Substitutions in a Minibinder Against an Actinomycete (2Fe-2S)-Binding Protein

The target is a (2Fe-2S)-binding protein from Actinomycetes.

Target sequence: MTAEAIRVARTDATGNTVLEVEIYGSTHVLDWPPGKKLLDVLLDAGIDAPYVCRESACATCICSVKSGQTRMLMNESLIDSEVADGFTLACQTLPESDRVQIFFDG

Starting binder sequence: NKRRKKRRMLEFLDEFREEVKDRSPVLLELVDEFREAVEEVPDEDFEKDTIYELIADFYIRYMDKSDEARKVLRELQRRVYRVMN

All structures described here, and all gains, losses and neutral effects on binding, are computational estimates rather than measurements.

If the binder undergoes D49Q and M63K, its complex with the target is predicted to form more readily. In helix 3, D49 has no steady contact, whereas Q49 brushes target Y51 and V52. K63 lies against target S77, as methionine did. Binder Y52 also gains contact with target T60, and binder Y59 with target C58 and the S77 backbone. Both substitutions make the binder more positive, which may suit this acidic target. The pair becomes the baseline.

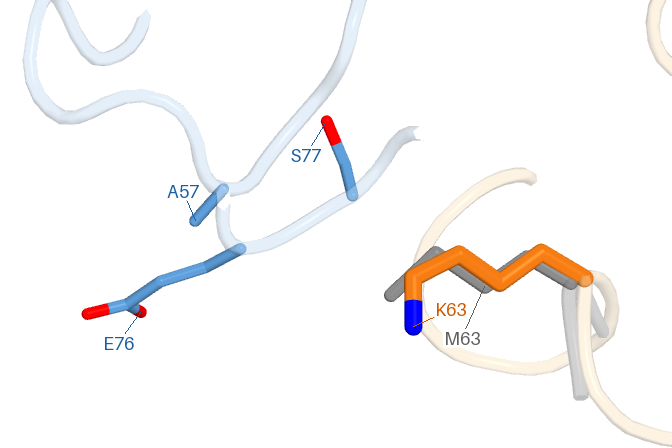
M63K is shown with target A57, E76 and S77, with the old side chain gray, the new one orange and target residues blue. Throughout, dashed lines are the polar contacts of just the one model drawn; only those that persist from model to model count as bonds in the text.

Binding is next evaluated for Y59M and D67L, which hurt it in the prediction. Y59 rests on target C58 and A59 and hydrogen-bonds to the S77 backbone. Methionine loses that bond and only grazes C58 and A59, suggesting that a flexible chain replaces the broad ring poorly. L67, in helix 4, adds just faint contact with target I79 and S81.

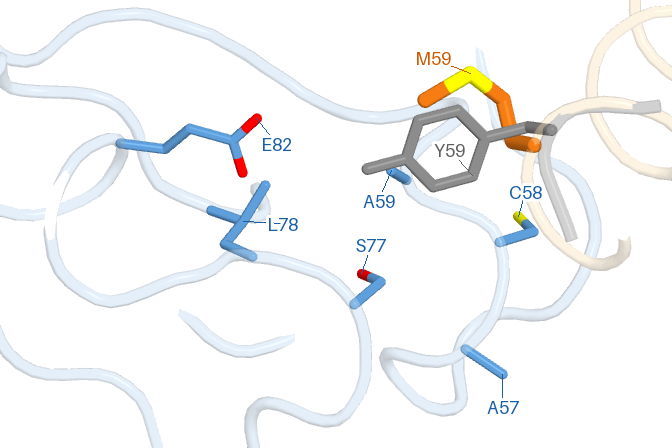
Y59M is shown with target C58, A59 and S77.

Relative to the baseline, Y59M with R70H seems to strongly disfavor the modelled complex. M59 again makes little contact. In helix 4, R70 forms a salt bridge with target E82 and a hydrogen bond to the S77 backbone. The shorter, mostly neutral histidine still meets I79 and hydrogen-bonds to E82, but loses both of those arginine interactions. Binder R74 takes them over, apparently without making up the loss.

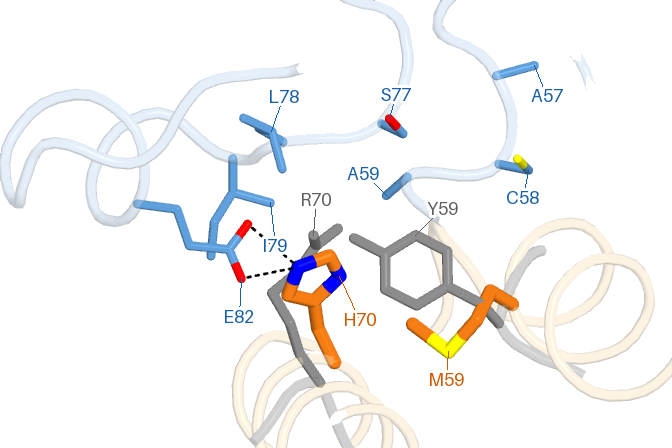
R70H and Y59M are shown with target C58, S77, I79 and E82.

With L27A and Q77N, the complex is expected to form much less readily. Binder Q77, in helix 4, hydrogen-bonds to the backbone of target A59, while asparagine, one methylene shorter, hardly reaches that residue. Position 27, in helix 2, has no steady target contact before or after, although removing a leucine could loosen the binder's own fold.

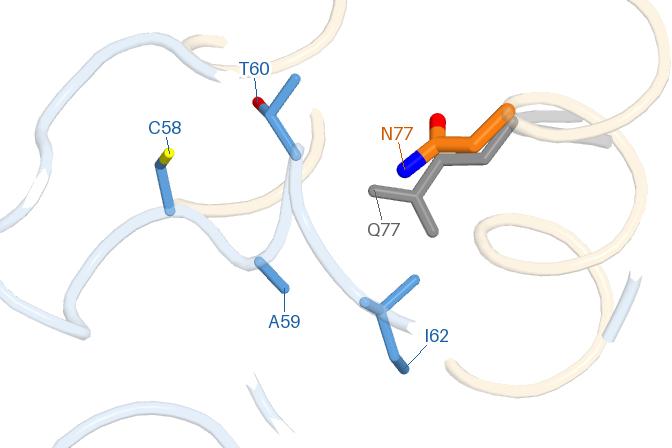
Q77N is shown with target A59, T60 and I62.

The next design combines V26A and Q77N, which hurt predicted binding. Neither residue at position 26 engages the target. This time N77 keeps the bond to target A59, but binder Y81 loses its bond to the target T60 backbone, and R74 replaces R70 in the salt bridge to target E82. The shorter amide may reach its partner only at a cost to neighboring contacts.

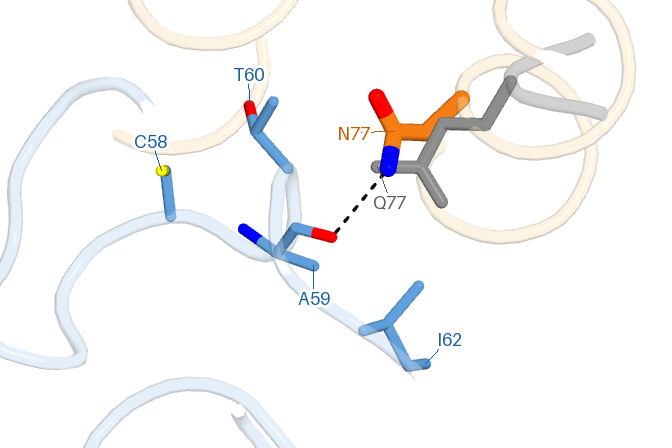
Q77N is shown with target C58, A59 and T60.

Compared with the baseline, K63E and Y81N appear to make the predicted complex far less favorable. E63 loses contact with target S77 and brings a negative charge near target E76. Y81, in helix 4, covers target Y24, P50 and T60 and bonds to the T60 backbone, whereas the small N81 meets only G106. Charge repulsion and lost ring surface are both plausible causes.

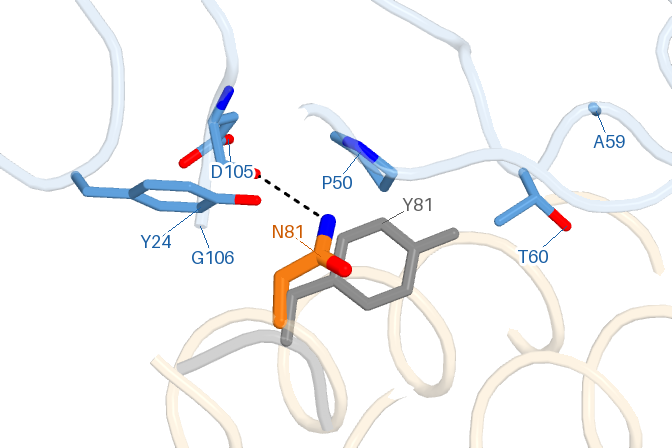
Y81N is shown with target Y24, P50, T60 and G106.

If the binder takes Q49M and E53A, the complex is predicted to form less readily. M49 gives up glutamine's light contact with target Y51 and V52. E53 lies against target V52, which alanine scarcely reaches. Even polar side chains at this edge of helix 3 may therefore supply useful packing.

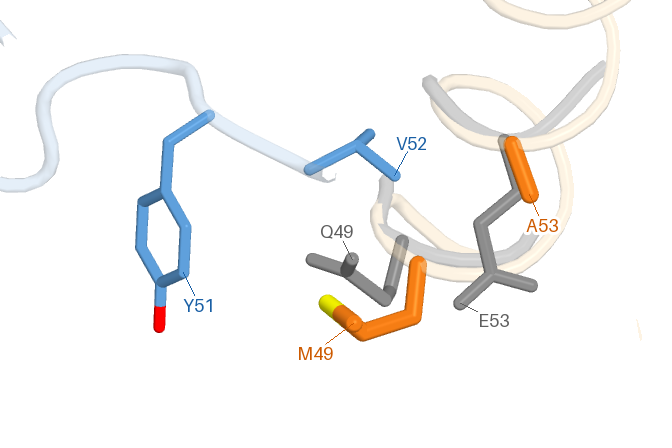
Q49M and E53A are shown with target Y51 and V52.

Evaluation of I60F and R70E gives a large loss in predicted binding. The binder can no longer be placed reliably on the target, so the new contacts are unknown. Phenylalanine may be too bulky where I60 meets target C58, and glutamate would replace the attraction to target E82 with repulsion.

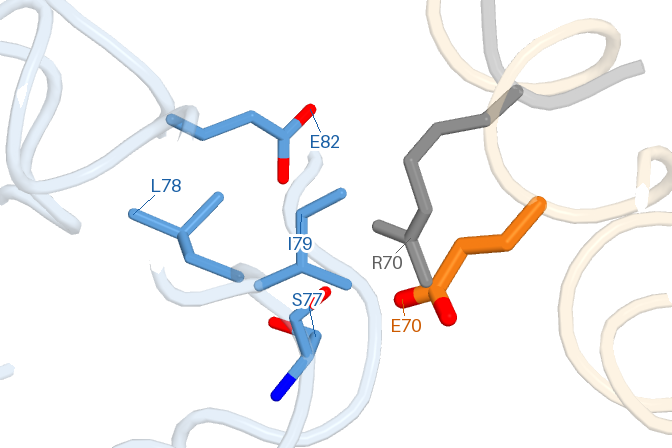
R70E is shown with target S77, I79 and E82.

Relative to the baseline, K63R and Q77E seem to sharply disfavor complex formation in the model. R63 leaves target S77 and bonds to the backbones of A57 and E76. E77 loses the bond to target A59, perhaps because a carboxylate cannot donate a hydrogen bond as an amide can. Binder R70 also loses its salt bridge to target E82. New hydrogen bonds thus do not guarantee a better interface.

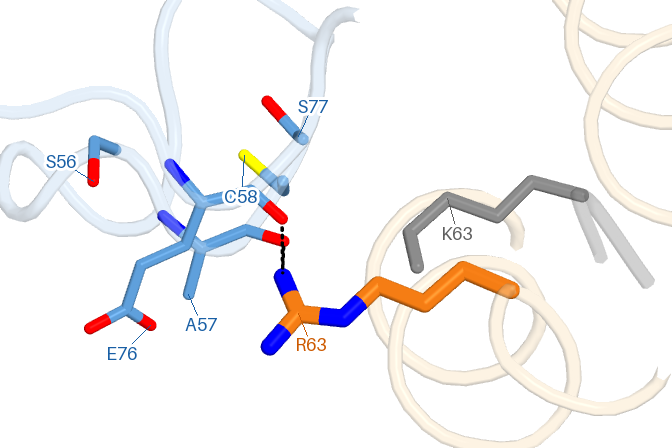
K63R is shown with target A57, E76 and S77.

Given Y52F and Y59M, the binder is expected to form its complex much less readily. F52 retains tyrosine's packing against target P50 and T60, while M59 keeps only a glancing contact with target C58. The contacts point toward position 59, although a cost from removing the Y52 hydroxyl cannot be excluded.

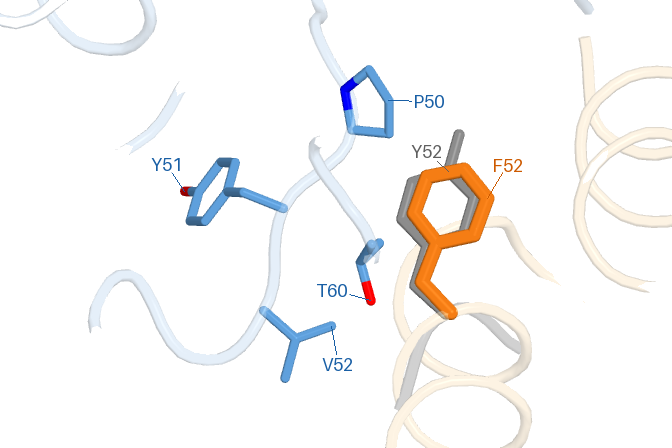
Y52F is shown with target P50 and T60.

Binding is then evaluated for R78K and R79E in helix 4, which help it in the prediction. K78 preserves arginine's packing and salt bridge with target D105, and position 79 has no steady target contact in either form. Binder Y59 gains packing against target S77, while contacts elsewhere with target Y24, E82 and G106 fade. These shifts do not clearly explain the gain. Both substitutions join D49Q and M63K in the baseline.

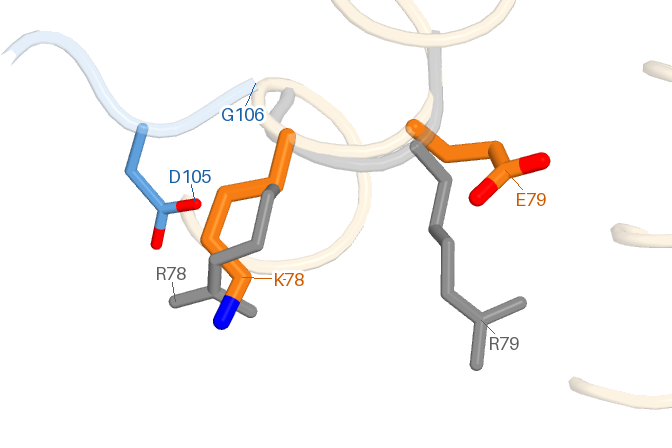
R78K and R79E are shown with target D105 and G106.

Against this new baseline, A56W and Q77N appear to strongly disfavor the computed complex. No dependable binding arrangement emerges. Binder A56, in helix 3, fits against target V52 and C58, where there is probably no room for tryptophan, though the shortened side chain at 77 may also contribute.

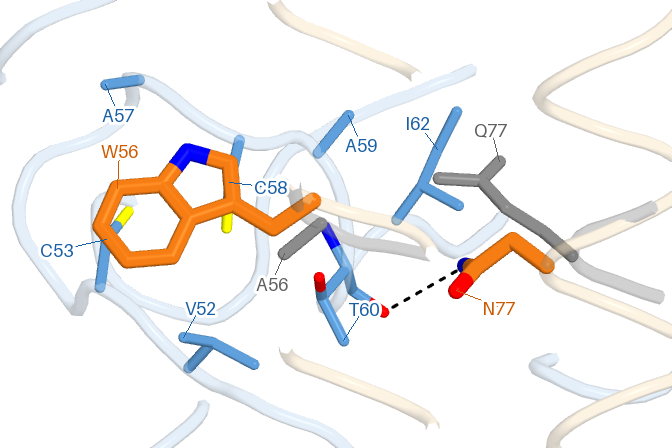
A56W and Q77N are shown with target V52, C58 and A59.

If the binder undergoes D64N and Q77N, the complex is predicted to form far less readily. Loop position 64 has no steady target contact either way. N77 skims target A59, T60 and I62 without glutamine's backbone bond. Q77N has now accompanied losses with several different partners, which suggests that the length of glutamine matters.

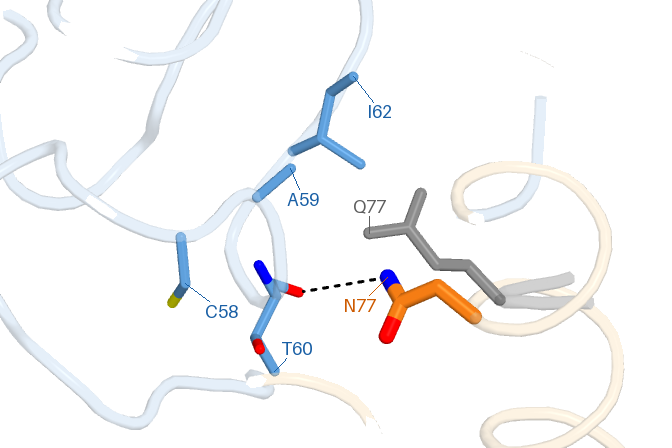
Q77N is shown with target A59, T60 and I62.

Y59M and D67L are evaluated again on the current baseline, where they greatly hurt predicted binding. L67 only brushes target I79, as aspartate does. M59 loses both the packing and the hydrogen bond at target S77 and sits loosely by C58 and A59, again implicating the missing ring.

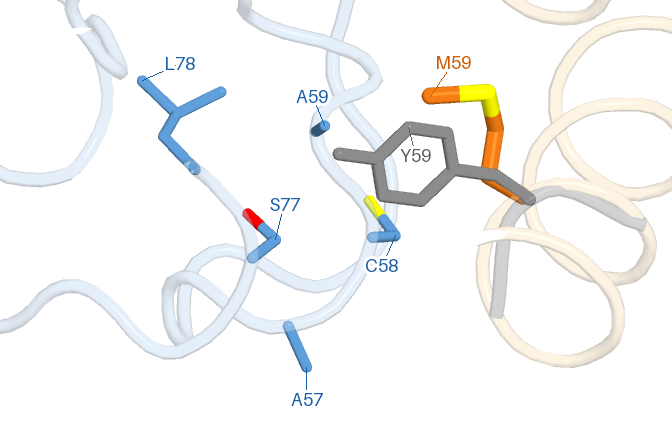
Y59M is shown with target C58, A59 and S77.

Relative to the same baseline, Y59M and R70H seem to disfavor the modelled complex. M59 now lies against target C58 but leaves A59 and S77. H70 again trades the salt bridge to target E82 for a hydrogen bond and loses the S77 backbone bond. Binder K63 gains a salt bridge with target E76, but binder Q77 loses its bond to target A59.

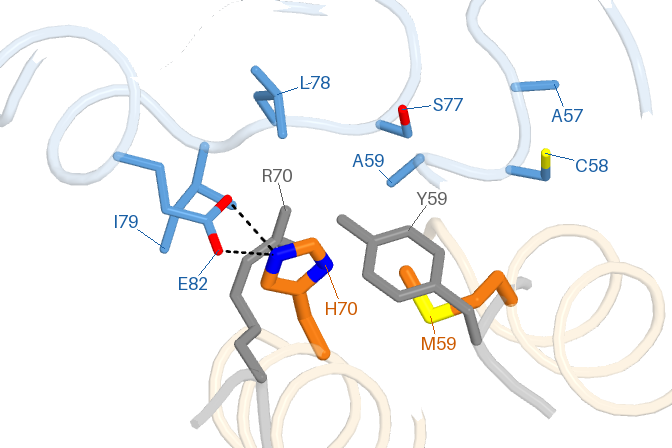
Y59M and R70H are shown with target C58, S77, I79 and E82.

With Y59F and Y81F, the complex is predicted to form about as readily as before. F59 still covers target C58, A59 and S77, and F81 still covers P50 and T60, though not G106. Both backbone hydrogen bonds disappear with the hydroxyls. Set beside the methionine and asparagine designs, this suggests that the rings matter more than those bonds. The baseline keeps its tyrosines.

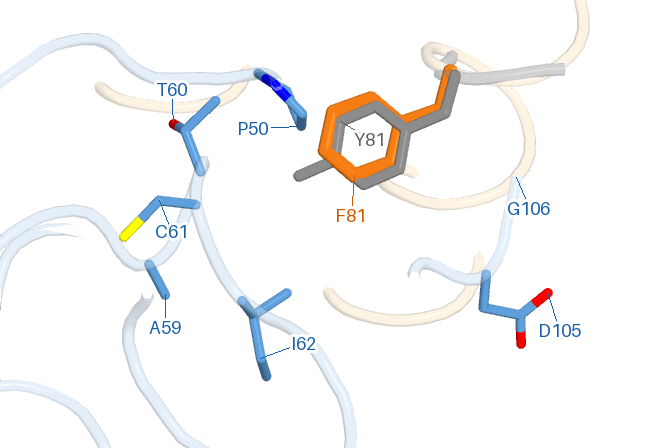
Y81F is shown with target P50, T60 and G106.

The best design overall carries D49Q, M63K, R78K and R79E. It is predicted to bind better than the starting binder, with a confidently modelled interface.

Best binder sequence: NKRRKKRRMLEFLDEFREEVKDRSPVLLELVDEFREAVEEVPDEDFEKQTIYELIADFYIRYKDKSDEARKVLRELQKEVYRVMN

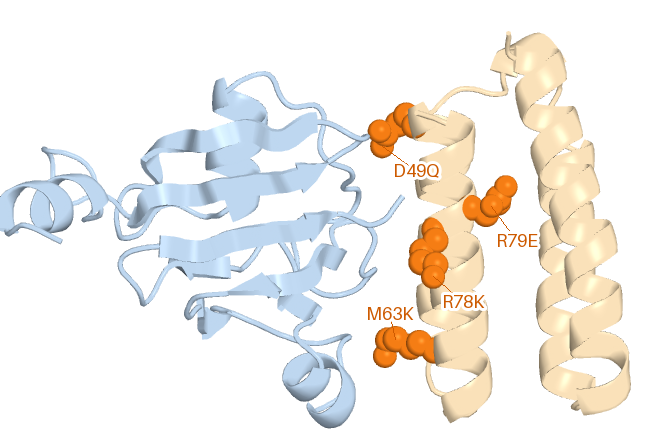
The whole final complex is shown with the target pale blue, the binder pale orange and the side chains that differ from the start as orange spheres.

The predictions favor a binder that covers the target's loops with helices 3 and 4, although paired substitutions leave each position's share uncertain. Aromatic rings suit binder position 59, against target C58, A59 and S77, and position 81, against P50 and T60. Binder Y52 adds another ring over P50 and T60, while a small A56 and an aliphatic I60 fit against target C58. Glutamine at 77 has the length and hydrogen-bond donor to reach the target A59 backbone.

Around this center, the predictions favor positive side chains facing target acids: K48 with D48, R70 with E82, and lysine or arginine at 78 with D105. They also favor keeping K63 beside target S77, and Q49 and E53 beside target V52. They argue against losing the ring at 59 or 81, adding bulk at 56 or 60, shortening Q77, replacing R70 with histidine, or placing acids at 63, 70 or 77.